The target is an intracellular proteinase inhibitor BsuPI domain-containing protein from Streptomyces.

Target sequence: MKLSLRSVRNNYSPGQTPAFELTARNTSKSDCEIDLGPKRAVLTITPAEGDDAYWSSDDCVEGAGSLRYRVAAGSGITYTVKWDRGPSAPECGTPPAGSAKAGTYLVEAKAAGFEKVRTSFVLKSD

Starting nanobody, numbered sequentially along its chain: EVQLVESGGGLVQPGGSLTLSCAASGSVSSSKIMAWYRQAPGKKRELVAGIKGGIGMVYADSVKGRFTISRDNAKNSVYLQMNSLRAEDTAVYYCAVLDDYLGDADHWGQGTLVTVSS

The two are predicted to dock like this:
């Protein structure tokens, strides 16, 4: 199983919704199971000039936070996540007010059994 | 009991487009997956695309970039926009409601046939 992450666009104008594709590809000879749920394949969005995540997919999740899938040998699946530019807080806490400012951000995916993958994107001003 | 009704299937030429619709007879929780599966003659039923309210969409590798799933929770409906259709997309397409992609679905529709042929 190989994991990759891309941003659908390198740059997002203010009216565009950021979206990220997490792709799992099974390069082995046998079927594999993977969990791409927001608590199992955790995505974080961090301003390039900051240390703290602005948004995390596992902060406020309805249900068990898992989405299990069987990937056939030689096949792949892509999980697409849209982000509303809003911050998040752990355990469905109250996040800071406002939305993400223009600038460069990193989106990062961490899942057990895989090396961490990341990519960057830009939120454009006007 | 929730019933799922698919529509929008038909005959289309390669490279063409179709939009499939699936309406549920009652409310479907946003925490449930609504998904499209397909089954060609002599083949296993396979996941095409799925959407769980509020967090994201899943696409099989074979349809990524060509198909788009969307969901309207107010109408208890899910849609599949199919573009750049190929002969290998010919199948009966089923709507489903489920907790995860490994388990059995809570509900299945009766299916709608899509035929891609010149």
């Amino acid at each position: 199983m190989k994991l990759s992450l891309r941003s659908v666009r390198n740059n997002y104008s203010p009216g565009q919704t950021p979206a990220f594709e997490l792709t799992a590809r099974n390069t082995s000879k046998s079927d594999c199971e993977i969990d791409l749920g927001p608590k199992r394949a955790v995505l974080t969005i961090t301003p390039a000039e900051g240390d703290d995540a602005y948004w995390s997919s596992d902060d406020c999740v309805e249900g068990a936070g898992s989405l299990r899938y069987r990937v056939a040998a030689g096949s792949g699946i892509t999980y697409t996540v849209k982000w509303d530019r809003g911050p998040s807080a752990p355990e469905c806490g109250t996040p800071p007010a406002g939305s993400a400012k223009a600038g460069t951000y990193l989106v990062e995916a961490k899942a057990a059994g895989f090396e961490k993958v990341r990519t960057s994107f830009v939120l454009k001003s006007d | 009991e929730v019933q799922l009704v698919e529509s929008g299937g038909g005959l289309v030429q390669p490279g063409g487009s179709l939009t499939l619709s699936c309406a549920a007879s009652g409310s479907v929780s946003s925490s449930k997956i609504m998904a499209w599966y397909r089954q060609a003659p002599g083949k296993k039923r396979e996941l095409v695309a799925g959407i769980k309210g509020g967090i994201g969409m899943v696409y099989a590798d074979s349809v990524k970039g060509r198909f788009t799933i969307s969901r309207d929770n107010a109408k208890n409906s899910v849609y599949l926009q199919m573009n750049s259709l190929r002969a290998e997309d010919t199948a009966v397409y089923y709507c489903a409601v489920l907790d995860d992609y490994l388990g059995d679905a809570d509900h299945w529709g009766q299916g709608t046939l899509v035929t891609v042929s010149s």

Every structure described here, and every gain, loss or tie, is computed rather than measured.

## Lysine 52 to tyrosine

Lys52, in the binder's CDR2 loop, only grazes target Glu62 and Ser66. Swapping it for tyrosine appears beneficial to predicted binding, and this mutant becomes the running best. Tyr52 rests against target Pro38 and hydrogen-bonds to the backbone of Glu62 and Gly65. A rigid ring with a polar tip probably suits these target loops better than a flexible, charged chain.

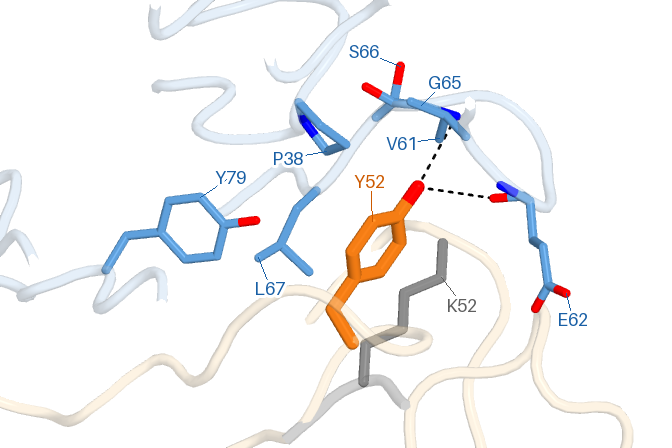
Lysine 52 (gray) to tyrosine (orange), with target residues including Pro38, Glu62 and Gly65 in blue. Throughout, dashed lines are the polar contacts of just the one model drawn; the text counts only contacts that most of the models share.

## Methionine 57 to glutamate

Met57 in CDR2 pairs its backbone with target Thr80 and leans on Lys82 of the same strand. The predicted call for glutamate is little change in binding, so methionine stays. The backbone hydrogen bond survives while the Lys82 contact goes, suggesting that the latter matters little in this design.

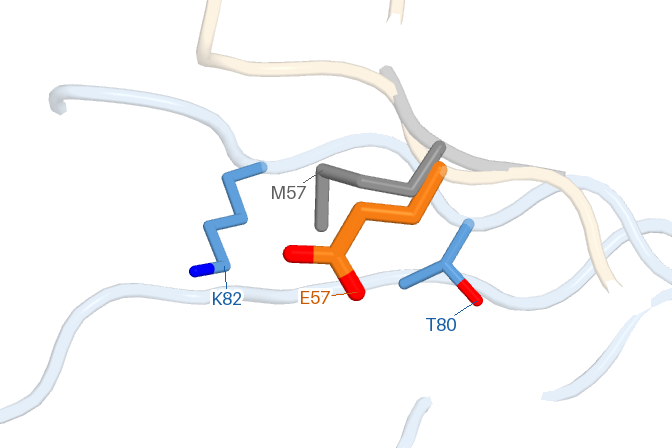
Methionine 57 to glutamate, beside target Thr80 and Lys82.

## Methionine 57 to phenylalanine

An aromatic ring replaces the same methionine next to target Thr80 and Lys82. The mutant is modelled as likely on par with the running best and is set aside. Phe57 keeps the backbone bond and lies against both target residues, apparently without profit from the added contact.

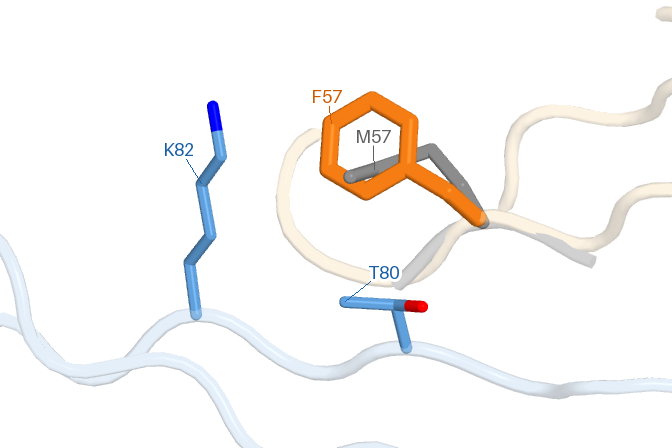
Methionine 57 to phenylalanine, beside target Thr80 and Lys82.

## Leucine 102 to tyrosine

Leu102 in CDR3 nestles against target Leu67 and Tyr69 and shares a backbone hydrogen bond with Arg68. Swapping in tyrosine is expected to leave a far weaker binder, so leucine stays. No reliable bound arrangement emerges; possibly the longer, flatter side chain cannot fit where the backbones meet.

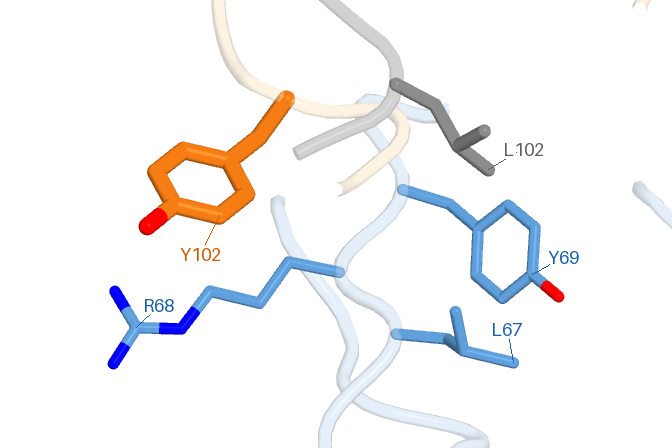
Leucine 102 to tyrosine, with target Leu67, Arg68 and Tyr69.

## Tyrosine 59 to serine

Tyr59 in CDR2 pairs its backbone with target Thr78. The computed effect of serine is neutral for binding, and the running best stands. Ser59 makes the same bond, which suggests that the main chain does the work here.

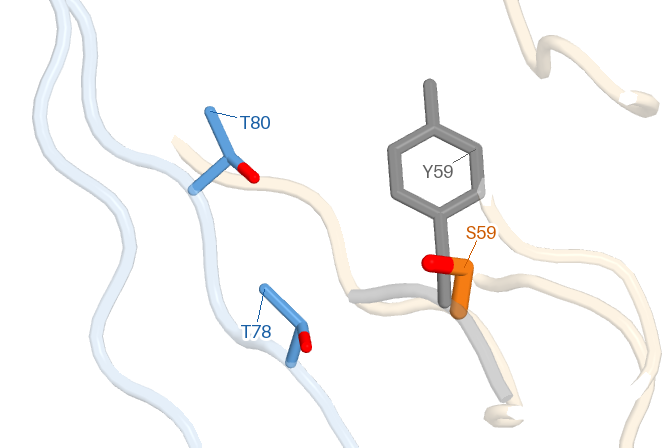
Tyrosine 59 to serine, near target Thr78 and Thr80.

## Tyrosine 101 to tryptophan

Tyr101 in CDR3 lies against target Arg68. In the presence of tryptophan, predicted binding appears greatly diminished, and the swap is dropped. The binder cannot be placed with confidence, so crowding by the larger ring is only a guess.

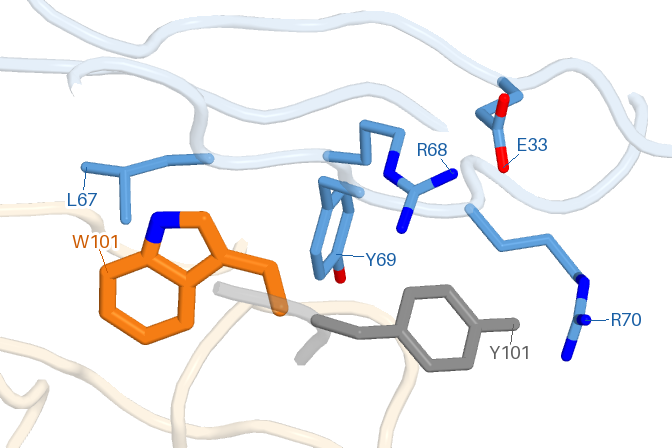
Tyrosine 101 to tryptophan, with target Glu33, Arg68 and Arg70.

## Glycine 56 to tyrosine, methionine 57 to glutamate

In CDR2, Gly56 scarcely reaches target Tyr79 and Thr80, while Met57 meets target Thr80 and Lys82. Together the swaps appear beneficial to modelled binding, and both enter the running best.

Tyr56 covers target Pro38, Leu67 and Val81. Glu57 keeps the backbone bond and forms a salt bridge with target Lys82, which binder Ile55 now also touches. Hydrogen bonds to target Gly65 and Gly76 are lost. Since glutamate alone is neutral, the gain probably depends on the new ring burying nonpolar surface, though the salt bridge may help.

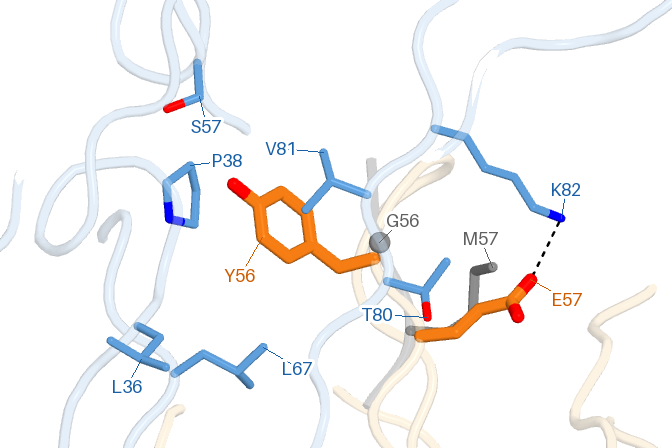
Glycine 56 to tyrosine and methionine 57 to glutamate, with target Pro38, Leu67, Val81 and Lys82.

## Tyrosine 52 to histidine, glycine 53 to leucine

Binder Tyr52 touches target Pro38 and Leu67 and bonds to the Glu62 backbone; its CDR2 neighbor Gly53 has no lasting partner. The prediction is that this pair reduces binding, and neither swap is kept. His52 merely brushes target Leu67, Leu53 finds no stable contact, and binder Ile55 loses its packing against target Lys82. Losing the tyrosine is a plausible cause, but so is stiffening the loop at the glycine.

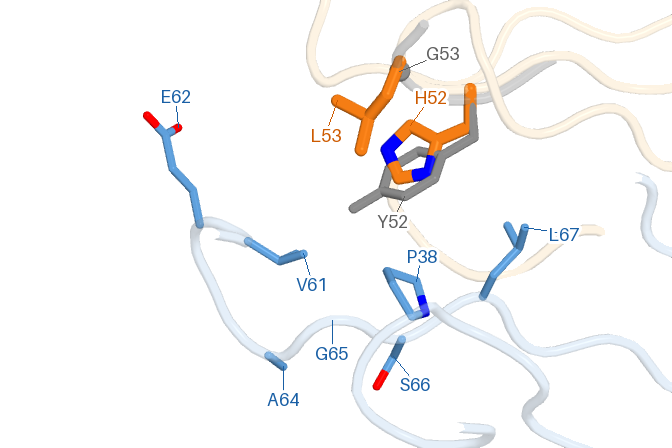
Tyrosine 52 to histidine and glycine 53 to leucine, with target Pro38, Glu62 and Leu67.

## Isoleucine 55 to glutamine, glutamate 57 to methionine

Both CDR2 residues engage target Lys82, Ile55 through packing and a backbone bond, Glu57 through its salt bridge. With glutamine added and methionine restored, the mutant is predicted to be a far better binder than the running best, and replaces it.

Gln55 keeps isoleucine's contacts and adds a hydrogen bond to the target's Lys82 backbone. Met57 lies along target Thr80 and Lys82. Binder Tyr52 regains target Gly65, and binder Tyr56 reaches target Tyr79. The whole loop seems to seat more closely, though neither swap can be credited alone.

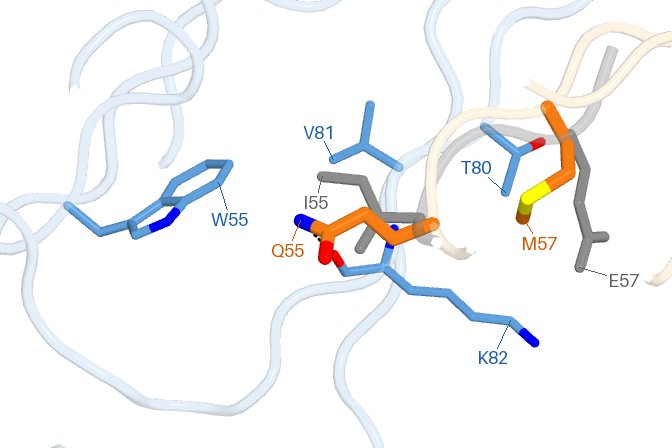
Isoleucine 55 to glutamine and glutamate 57 to methionine, with target Trp55, Thr80 and Lys82.

## Methionine 57 to aspartate, valine 58 to threonine

In CDR2, Met57 rests on target Thr80 and Lys82, and Val58 on target Ile77 and Tyr79. Swapping in these polar residues is expected to weaken binding greatly, so both are dropped. Asp57 gains a salt bridge to target Lys82, and Thr58 a hydrogen bond to the target's Thr78 backbone. However, binder Tyr52 loses target Gly65, and binder Gln55 its packing. The new polar bonds may not repay the cost of shedding water.

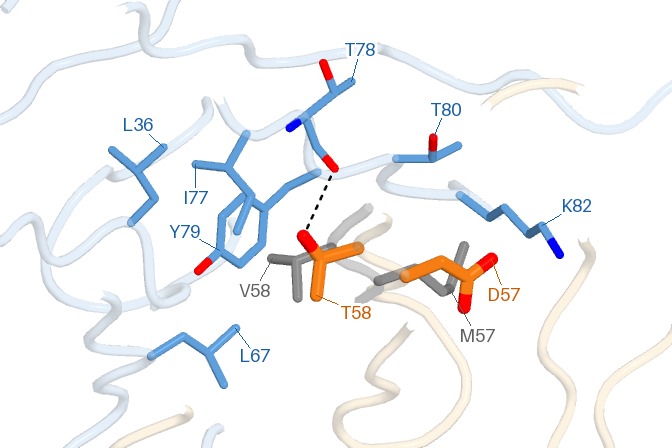
Methionine 57 to aspartate and valine 58 to threonine, with target Ile77, Thr78, Tyr79 and Lys82.

## Serine 30 to asparagine, methionine 57 to phenylalanine

Ser30 in CDR1 hydrogen-bonds to target Glu62, while binder Met57 spans target Thr80 and Lys82. The computed effect of the pair is strongly unfavorable for binding, and it is discarded. Asn30 loses the hydrogen bond, Phe57 lacks the packing against target Thr80, and binder Gln55 and Tyr56 both give up contact. Phenylalanine's earlier tie comes from a different CDR2 sequence, so either swap could be responsible.

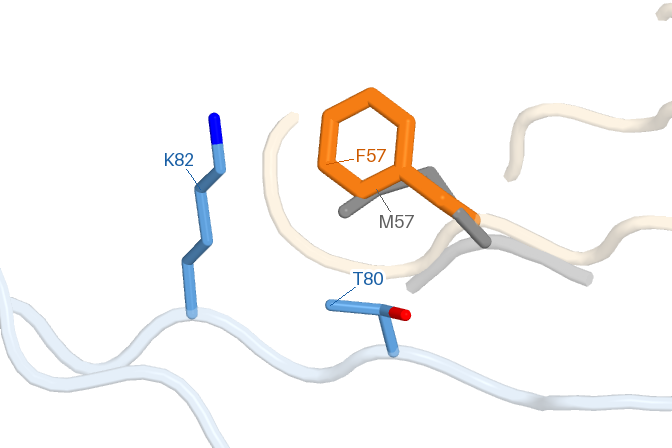
Methionine 57 to phenylalanine, with target Thr80 and Lys82.

## Aspartate 99 to glycine

Asp99 in CDR3 only skims target Ser66. With glycine present, predicted binding appears unaffected, and aspartate stays. Gly99 makes no persistent contact, so the side chain probably contributes little.

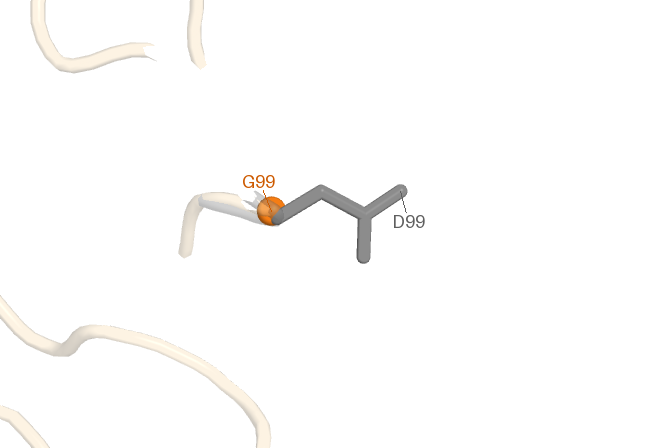
Aspartate 99 to glycine, with no target residue near enough to show.

## Methionine 57 to histidine

This swap changes only binder Met57, which lies along target Thr80 and Lys82. Histidine appears highly detrimental to predicted binding and is not kept. His57 retains the backbone bond and the Lys82 contact but not the packing against Thr80. Binder Tyr52 and Tyr56 lose target Gly65 and Tyr79, respectively, although contacts form with target Leu67 and Tyr69. Position 57, tolerant earlier, seems more selective once binder Gln55 and Tyr56 are in place.

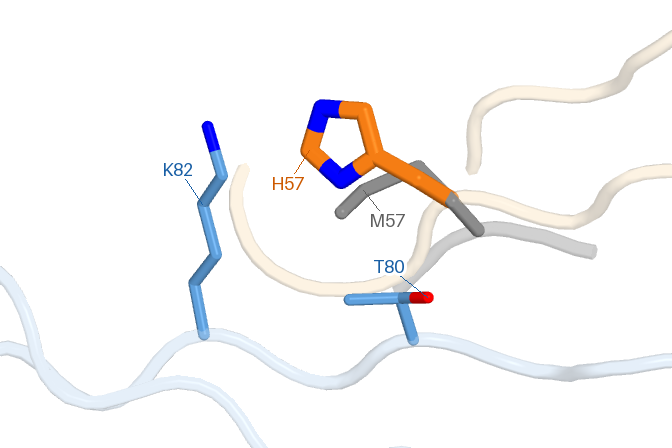
Methionine 57 to histidine, beside target Thr80 and Lys82.

## Tyrosine 52 to isoleucine

Binder Tyr52 now sits among target Pro38, Val61, Gly65 and Leu67, bonding to the backbone of Glu62 and Gly65. The predicted call for isoleucine is reduced binding, so tyrosine remains. Ile52 touches only target Leu67, suggesting that hydrophobicity cannot replace tyrosine's reach and hydroxyl.

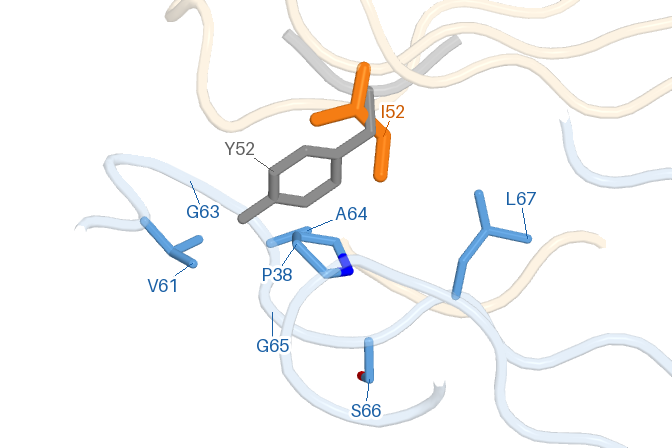
Tyrosine 52 to isoleucine, with target Pro38, Val61, Gly65 and Leu67.

## Glutamine 55 to glycine, tyrosine 56 to valine

In CDR2, Gln55 holds target Lys82, and Tyr56 covers target Pro38, Tyr79 and Val81. The mutant is modelled as likely a far poorer binder than the running best and is dropped. Gly55 loses hold of the target, Val56 hardly reaches target Tyr79 and Thr80, and binder Tyr52 parts from target Gly65. The smaller residues probably leave this surface uncovered, though their separate shares are unknown.

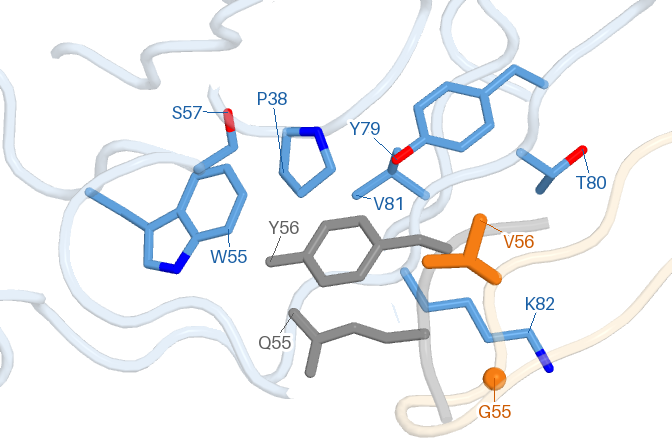
Glutamine 55 to glycine and tyrosine 56 to valine, with target Pro38, Tyr79, Val81 and Lys82.

## Methionine 57 to asparagine, tyrosine 101 to glycine

Met57 in CDR2 contacts target Thr80 and Lys82, and Tyr101 in CDR3 contacts target Arg68. Swapping in both is expected to leave a much weaker binder, so the running best stands. Asn57 keeps only its backbone bond, Gly101 just brushes target Ser66 and Arg68, and binder Tyr52, Asp100 and Leu102 each lose some packing. Thinning both patches at once may explain the drop.

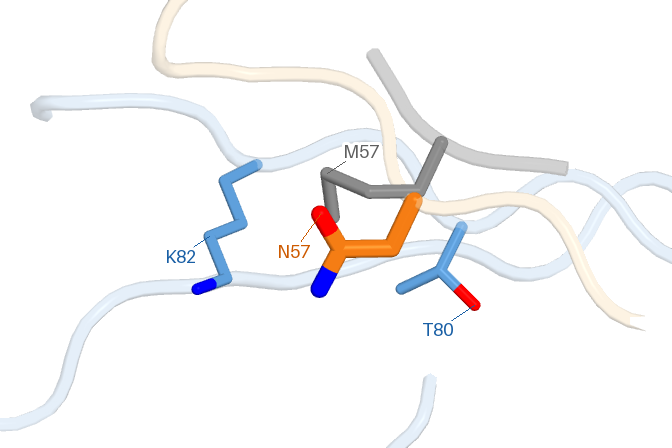
Methionine 57 to asparagine, beside target Thr80 and Lys82.

## What this target wants

The best design overall carries lysine 52 to tyrosine, isoleucine 55 to glutamine and glycine 56 to tyrosine. It is predicted to bind far better than the start, with a confidently modelled interface.

Final sequence: EVQLVESGGGLVQPGGSLTLSCAASGSVSSSKIMAWYRQAPGKKRELVAGIYGGQYMVYADSVKGRFTISRDNAKNSVYLQMNSLRAEDTAVYYCAVLDDYLGDADHWGQGTLVTVSS

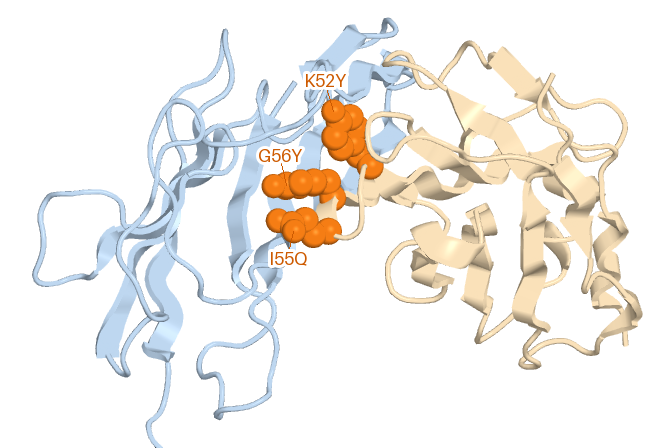
The final complex, with the target pale blue, the binder pale orange and the changed side chains as orange spheres.

The predictions favor a binder that pairs its backbone with two target strands: CDR2 with Thr78, Thr80 and Lys82, and CDR3 with Arg68. In CDR2, they favor a ring with a hydroxyl at 52, together with a long amide at 55, an aromatic ring at 56, flexible, nonpolar methionine at 57 and valine at 58. In CDR3, they favor keeping Tyr101 and Leu102. Binder Ser30 retains its hydrogen bond to target Glu62, and binder Asp61, Lys64 and Asp100, never varied, form salt bridges with target Arg25, Glu21 and Arg68, respectively.

Binder positions 59 and 99 tolerate the smaller residues tried. The predictions disfavor enlarging 101 or 102, shortening 52, shrinking 55 and 56 together, and trading methionine's packing at 57 for a short polar side chain once its neighbors are seated.